Client: The target is the resolvase/invertase-type recombinase catalytic domain of Escherichia coli protein uvp1. The site covers its N-terminus and the neighbouring strands, loops and helix ends.

Target sequence: MIIGYARKSTHLQDVTHQVDELTKAGCEQIYHEQISRGGSKRAKNGAPELENCLKALREGDTLVVWALDRLGGSLSQVITLLDDLKKRGITFIAIKDRIDTSAPVIGEIYTHLMAIFSNFERNRNIERTRSGLAAARARG

Starting antibody Fv: VH: QVQLVQSGAEVKKPGASVKVSCKAFGYTFTQGSIHWVRQAPGQGLEWVGWINPAFGLTKYAQKFQGRVTMTRDTSISTAYMELSRLRSDDTAVYYCARIPPDQKSRGFGVWGQGTMVTVSS VL: DIQMTQSPSSVSASVGDRVTIACRASQDIDNDLNWYQQRPGKAPQLLIYAADNLASGVPSRFSGSGSGTDFTLTINSLQPEDFATYYCQQDKYYPTTFGGGTKLEIK

This is the structural model for those sequences.
Amino acid sequence: MIIGYARKSTHLQDVTHQVDELTKAGCEQIYHEQISRGGSKRAKNGAPELENCLKALREGDTLVVWALDRLGGSLSQVITLLDDLKKRGITFIAIKDRIDTSAPVIGEIYTHLMAIFSNFERNRNIERTRSGLAAARARG
Amino acid sequence: QVQLVQSGAEVKKPGASVKVSCKAFGYTFTQGSIHWVRQAPGQGLEWVGWINPAFGLTKYAQKFQGRVTMTRDTSISTAYMELSRLRSDDTAVYYCARIPPDQKSRGFGVWGQGTMVTVSS
Amino acid sequence: DIQMTQSPSSVSASVGDRVTIACRASQDIDNDLNWYQQRPGKAPQLLIYAADNLASGVPSRFSGSGSGTDFTLTINSLQPEDFATYYCQQDKYYPTTFGGGTKLEIK
């Protein structure tokens, strides 16, 4: 099964665009963080839809995101997640970042991840400056 | 109405190849994978693999790895399964199937009508 | 690969009877089990998904139960259209695998 995950940044149209791209990519189910009224309660709960998505994934499935920075969290948390997906036999694809862990060259994967993590940390810094919301960093 | 329509029956000799088509109607073809399942006469069901039409990503059962190739043509909403180096025990009805996207399950809710492939000397 | 064992391989029953079909997985598959009905010369049709959920348009006389390794399909008050072959399928692991089938015949 191909399962998509979407998480908004500070721009609401960004979630709609992600869902559209994930649908075009052939995702059979799409998990996305819902915006509650007020928004603050969702921030306190972290990323419950990511947790549901990870529970739904099985060996041989593919997880698709628009970009790596939509997973949220620190660099080390993202690396740990990707390593866990690999150990579980789950393929990971980030469409914008051109990451595909089914690729046969592991060295190529690491090179792409390092370049993207540089952009990932820069995008998080810009997002934090624009939003002013610590909750945007509270990835579960 | 969501529907999968397959190509007609085929008769092949051992060592030949067969290519079965599966045309999708009533939904966005790139949304979701097409699975292939076969059934030998008087026997049960056996999963062959799947293709994701958007990426062209495939997964094959190990038994068929190296003999099966799944492709698609998104311009005509059609998936293909090609099986090479045919043997008499490849004689079966070949189905394409789909998991509906609004169903929080992995059950095959939509099936093609099946394509009989007969391999005989 | 996960082996799916169905029993019995065939059942003779009359209209109005209650029939129970068993399916056992060679290892724990949680509730990731589906049931299909196949009439002669036709493609399979999904009856039950995730062990106990009726697929759209399936009559309420069909029910599924079980989790882990042992699962049951029950047909209450058999109708003439229910005489078919029934397959279970696990969908937790690749390759997804099917039981050998249970043929339900008119007595």

Consultant: Every structure and binding effect here is computed, so treat each as a plausible estimate rather than a measurement. H: and L: mark the binder's heavy and light chains, target residues have no prefix, and numbering is sequential along each chain. Each step modifies, and is compared with, the best design so far, the reference.

Client: What does H:S105Y in CDR-H3 do?

Consultant: It underperforms in silico, so the start remains the reference. Serine only grazes M1 and Q29, while the tyrosine variant has no reliable placement. Perhaps the ring needs more room.

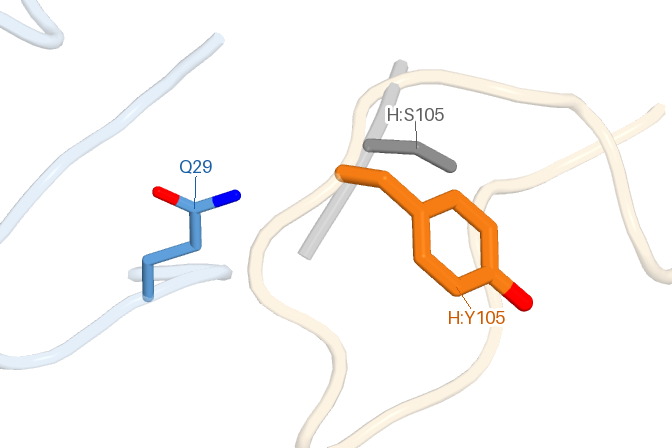
H:S105Y near Q29, with the old side chain gray, the new one orange and target residues blue. These views use one predicted model apiece and draw its polar contacts as dashes; the description keeps to bonds found in a majority of the models.

Client: And H:Q31V in CDR-H1?

Consultant: It is predicted to impair binding and is dropped. Glutamine rests against T23; with valine the pose is uncertain, leaving the cause unclear.

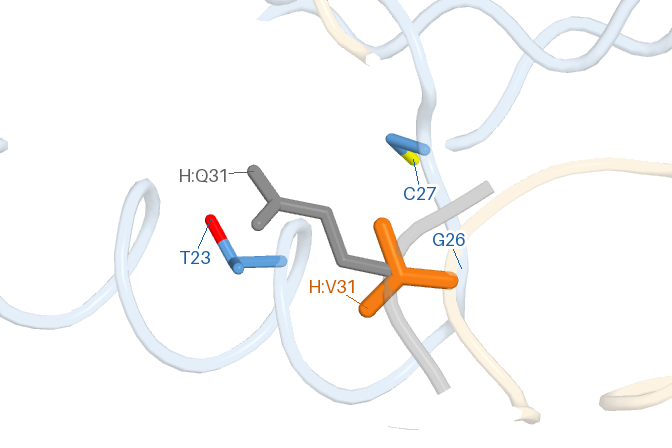
H:Q31V beside T23, G26 and C27.

Client: What about L:Y94F in CDR-L3?

Consultant: It is predicted to improve binding and becomes the reference. Removing the hydroxyl sacrifices a hydrogen bond to M1's backbone, but the ring now lies against E59 as well as G60, and H:Q103 gains a backbone hydrogen bond to Q29. Ring packing may matter more here than the hydroxyl.

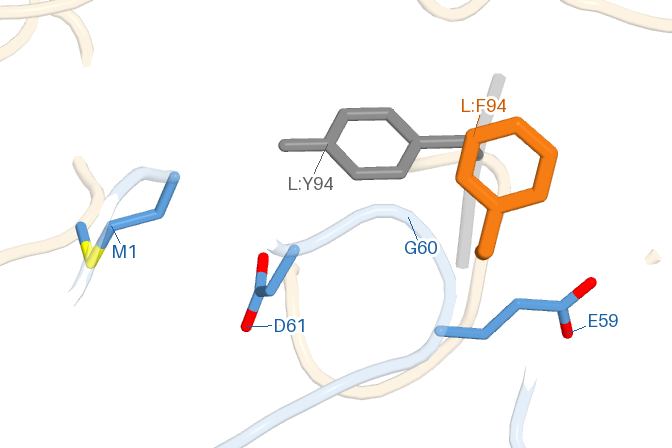
L:Y94F with M1, E59, G60 and D61.

Client: How do H:T30I, H:G32Y, H:S105D and H:R106Y fare together?

Consultant: They underperform badly in silico and are discarded. In the reference, H:T30 and H:G32 bond backbone to backbone with G26, and H:R106 forms a salt bridge with D61. Tyrosine cannot replace that charge, but the variant's pose is unreliable and no single substitution can be blamed.

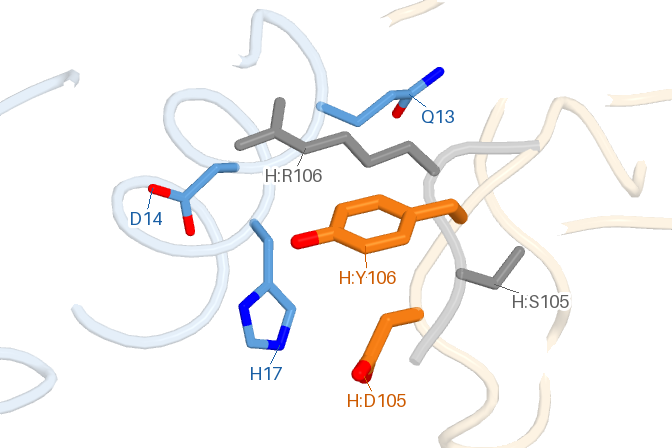
H:R106Y and H:S105D near Q13, D14 and H17, with the old binder overlaid on the new pose.

Client: Suppose the only substitution is H:T30W.

Consultant: That design is predicted to bind far more weakly, and the reference stands. Threonine's backbone bonds to G26, whereas tryptophan yields no dependable pose. Its bulk may prevent that close approach.

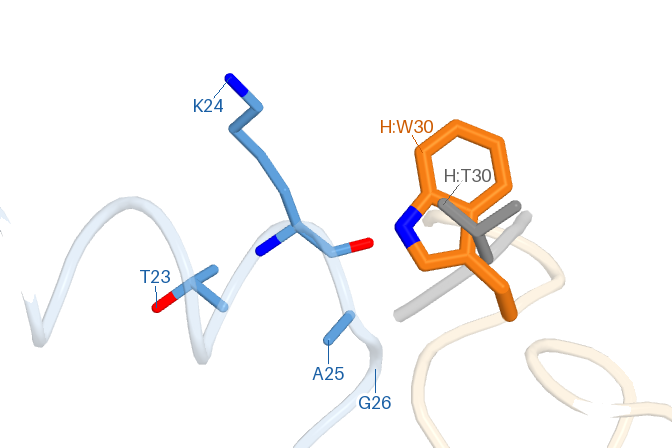
H:T30W beside T23, K24, A25 and G26.

Client: What comes of H:Q31E, H:N52Y, H:P100E and H:D102G?

Consultant: They are predicted to improve binding greatly, and all enter the reference. In CDR-H2, asparagine packed only against I2; H:Y52 also reaches A25, T62 and V64 and hydrogen-bonds to A25's backbone. An aromatic ring plausibly suits this largely nonpolar patch. H:E31 adds K24 to its T23 contact, H:G102 gains a backbone bond with E28, and H:E100 makes no lasting contact. Elsewhere, H:K59 bonds to G89's backbone, while H:A54 and H:F55 leave A25. The credit belongs to the set.

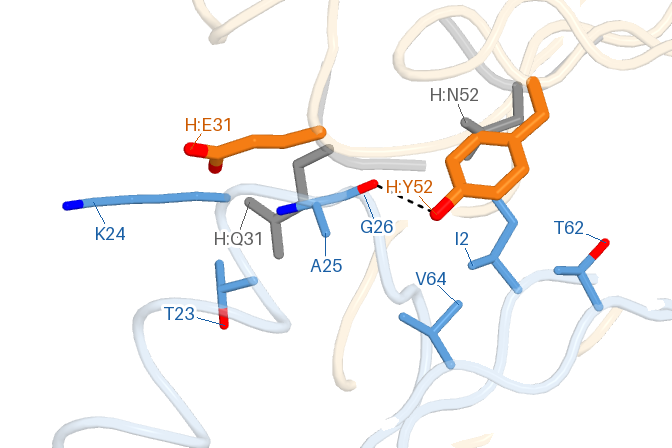
H:N52Y and H:Q31E with I2, T23, K24, A25, T62 and V64.

Client: Take H:S33Y, H:Y52V, H:R106I and L:K92D.

Consultant: This set is predicted to impair binding severely and is not kept. No trustworthy pose emerges. It removes the serine hydroxyl that bonds to E28, the ring against I2 and the charge paired with D61, any of which could matter.

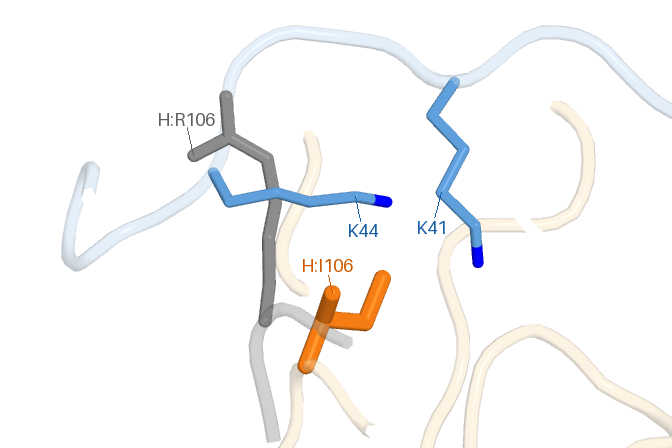
H:R106I near K41 and K44, with the old binder overlaid on the new pose.

Client: How about H:F29I, H:P101L, H:Q103T and L:K92R?

Consultant: This step slightly outperforms the reference in silico and replaces it. Leucine meets E28 as proline did, H:T103 brushes Q29, and H:I29 has no steady contact. L:R92 sits near the like-charged R58, hardly an obvious benefit. The gain may be indirect: H:T30 and H:K104 make backbone bonds to G26 and Q29, and H:L57 meets S102, although H:E31 loses its packing and H:G32 its bond to G26.

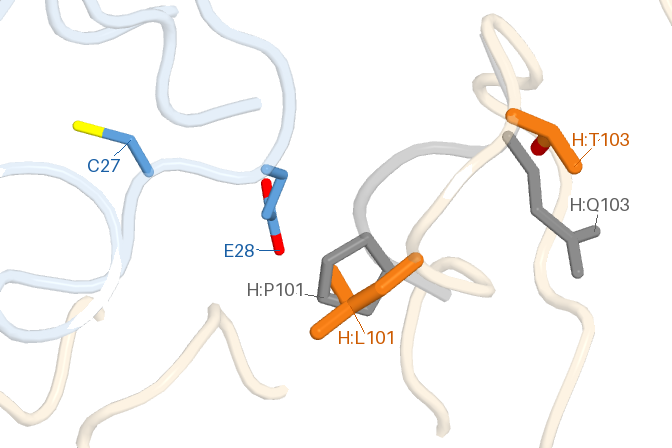
H:P101L and H:Q103T beside C27 and E28.

Client: And H:K59V, H:L101R, H:S105V and L:R92E?

Consultant: The variant is predicted to bind much more weakly and is set aside. Valine cannot reproduce lysine's bond to G89's backbone, and arginine replaces the leucine against E28. New charges that look complementary to E28 and R58 do not rescue the set, and an uncertain pose leaves the cause open.

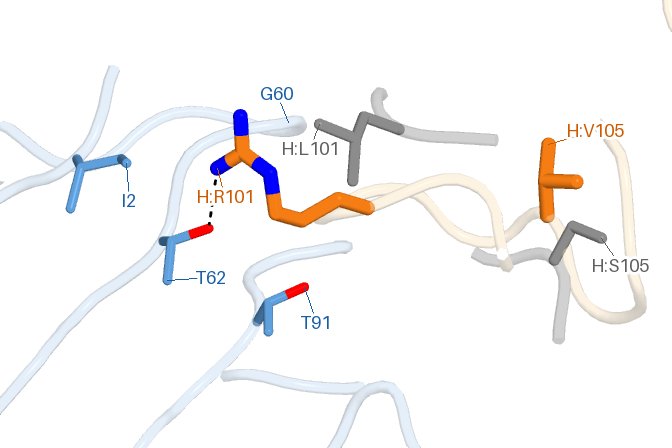
H:L101R and H:S105V near I2, G60, T62 and T91, with the old binder overlaid on the new pose.

Client: What happens with H:E31L, H:W50T, H:I99R and H:R106Y?

Consultant: They underperform heavily in silico, so the reference holds. H:W50 covered I2 and bonded to G60's backbone, while H:I99 and H:R106 lay against M1. The new placement is doubtful, but disrupting this packing and the D61 salt bridge is a plausible cause.

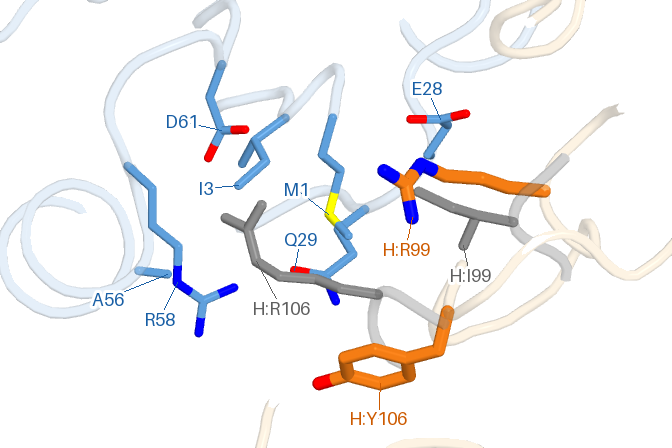
H:R106Y and H:I99R with M1, E28, A56, R58 and D61.

Client: Consider H:Y52M, H:K104G, H:S105D and H:G109A.

Consultant: Predicted binding is about the same, and the reference stays. Methionine keeps I2 and T62 and adds I93, giving up A25 and V64. H:F55 takes over A25, and H:G32 and H:G102 regain backbone bonds, which may compensate. H:G104 retains the backbone bond to Q29.

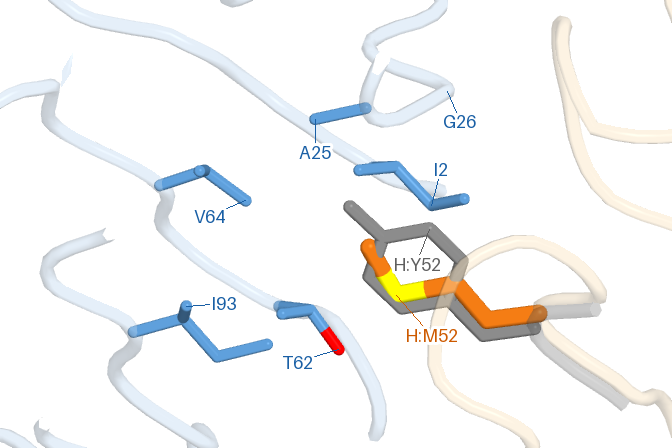
H:Y52M among I2, A25, T62, V64 and I93.

Client: What if H:Y52M comes with H:T28P, H:E31Y and L:D30S?

Consultant: That roughly ties in silico and is not adopted. Methionine again meets I2, T62 and I93, and H:Y31 leans on T23 and K24, where glutamate made little contact. Losses, including H:T30's bond to G26 and H:R106's packing against R58, may offset this. The other substitutions make no steady contact.

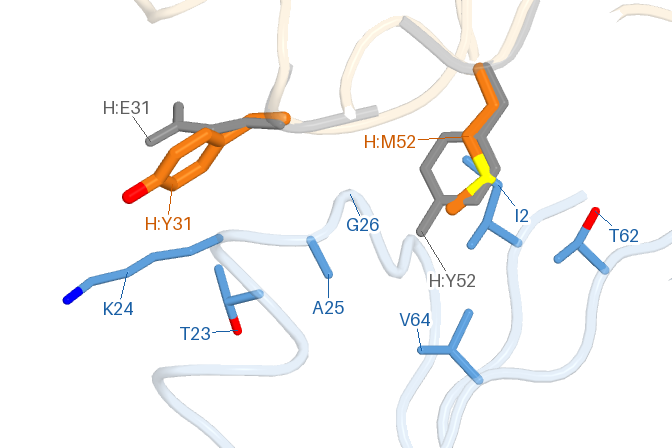
H:Y52M and H:E31Y with I2, T23, K24 and T62.

Client: What of H:Y52F, H:T58A, H:S105D and L:N31D?

Consultant: The combination is predicted to bind more weakly and is dropped. Phenylalanine preserves tyrosine's packing but cannot hydrogen-bond to A25, and H:T30's bond to G26 disappears. Yet the previous step lacked both bonds without penalty, and others form here, so the contacts do not settle the cause.

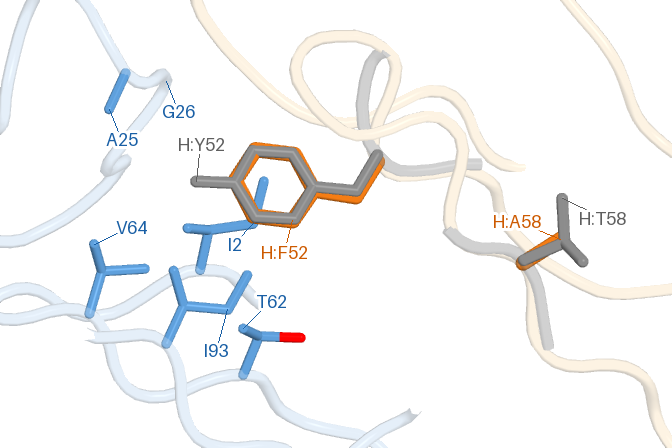
H:Y52F and H:T58A with I2, A25, T62 and V64.

Client: And H:K104G alone?

Consultant: Predicted binding barely changes, and the reference keeps lysine. The backbone bond to Q29 fades to a light touch, while L:R92 gains a backbone bond to R58. The lysine side chain appears dispensable.

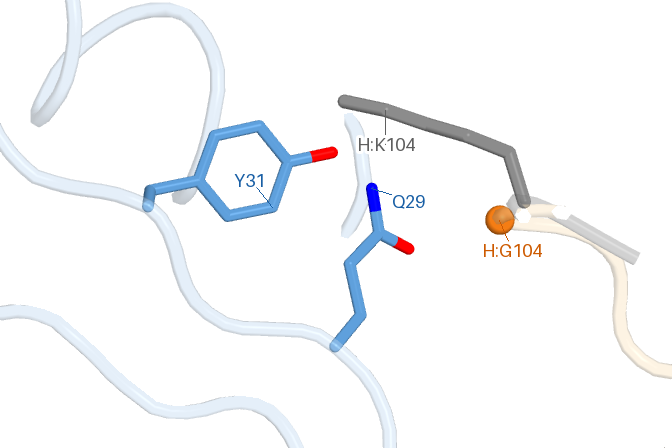
H:K104G near the target's Q29 and Y31.

Client: How do H:E31N, H:G32S, H:Y52G and H:L57A compare?

Consultant: They are predicted to impair binding sharply and are rejected. Glycine leaves no side chain to cover I2, A25, T62 and V64, and alanine shortens the residue that met S102. Lost packing is a reasonable suspect, though the variant cannot be placed with confidence.

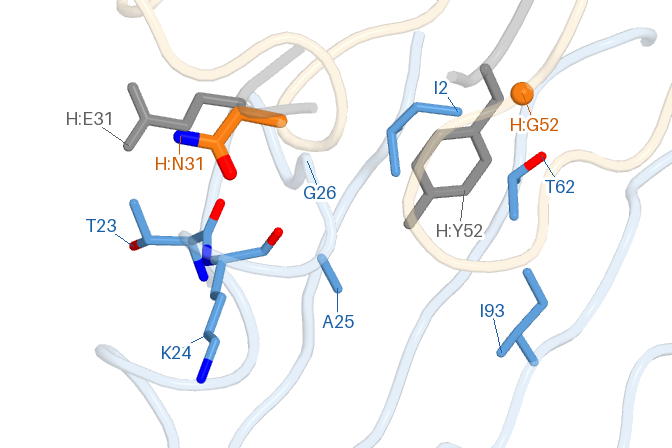
H:Y52G and H:E31N with I2, T23, A25 and T62.

Client: What follows from H:E31H, H:G102F, H:K104G and L:N31D?

Consultant: The design is about level in silico, so nothing carries forward. Where glycine had no steady contact, H:F102 lies against T23, E28, Q29 and I30 and bonds to E28's backbone; H:H31 meets K24. However, H:Y52 loses V64 and L:F94 loses G60, possibly cancelling the gains.

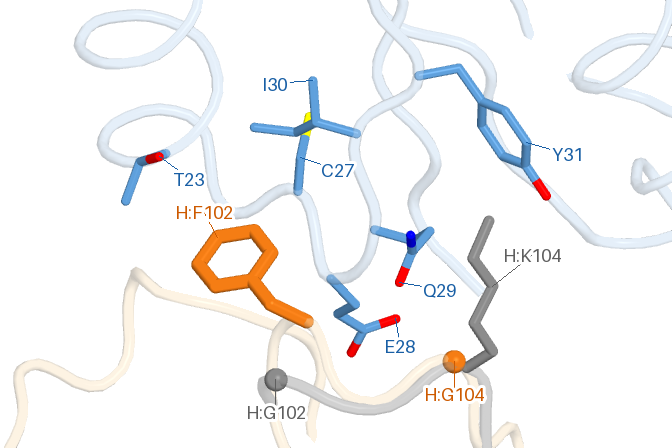
H:G102F and H:K104G with the target's T23, E28, Q29 and I30.

Client: What does H:E31T do?

Consultant: It leaves predicted binding essentially unchanged, and the reference stands. Threonine skims T23 and G26 as glutamate did, and also C27, suggesting the negative charge contributes little.

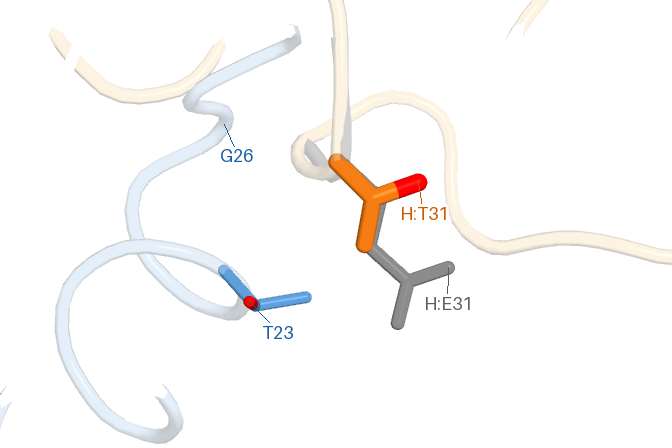
H:E31T beside T23 and G26.

Client: Which design is best overall?

Consultant: The reference from the eighth step, which far outperforms the start in silico and has a confidently predicted interface. It carries H:F29I, H:Q31E, H:N52Y, H:P100E, H:P101L, H:D102G, H:Q103T, L:K92R and L:Y94F.

Its sequence: VH: QVQLVQSGAEVKKPGASVKVSCKAFGYTITEGSIHWVRQAPGQGLEWVGWIYPAFGLTKYAQKFQGRVTMTRDTSISTAYMELSRLRSDDTAVYYCARIELGTKSRGFGVWGQGTMVTVSS VL: DIQMTQSPSSVSASVGDRVTIACRASQDIDNDLNWYQQRPGKAPQLLIYAADNLASGVPSRFSGSGSGTDFTLTINSLQPEDFATYYCQQDRYFPTTFGGGTKLEIK

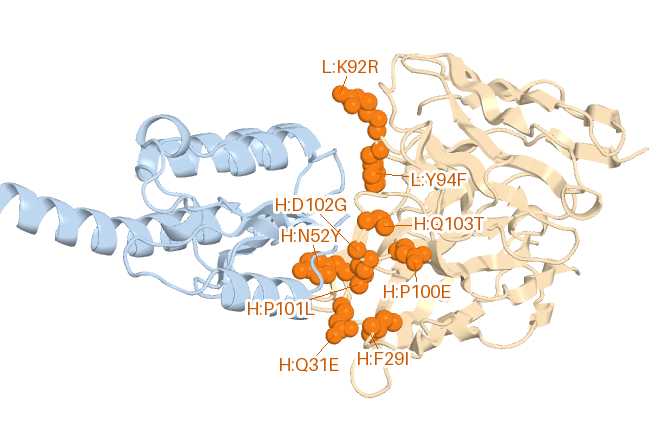
The final complex, with the target pale blue, the binder pale orange and side chains that differ from the start as orange spheres.

Client: So what does this target want from a binder?

Consultant: The predictions favor substantial nonpolar side chains around its N-terminus: H:I99 on M1, H:W50 on I2, and H:Y52 across I2, A25, T62 and V64, with methionine a workable alternative there in the combinations tried. Against E59 and G60, they prefer L:F94 to tyrosine.

Around that core, they favor keeping H:R106 paired with D61, L:D32 with R58, H:S33 bonded to E28 and H:K59 to G89's backbone, though no step isolates these. Modest side chains at H:T30 and H:G32 appear to suit the backbone approach to G26.

They disfavor tryptophan at H:T30, tyrosine at H:S105, and sets that strip the core packing or remove H:R106. H:K104 tolerates glycine, and H:E31 accepts several replacements, although valine there underperforms in the starting design. Extra contacts at the rim do not necessarily improve predicted binding.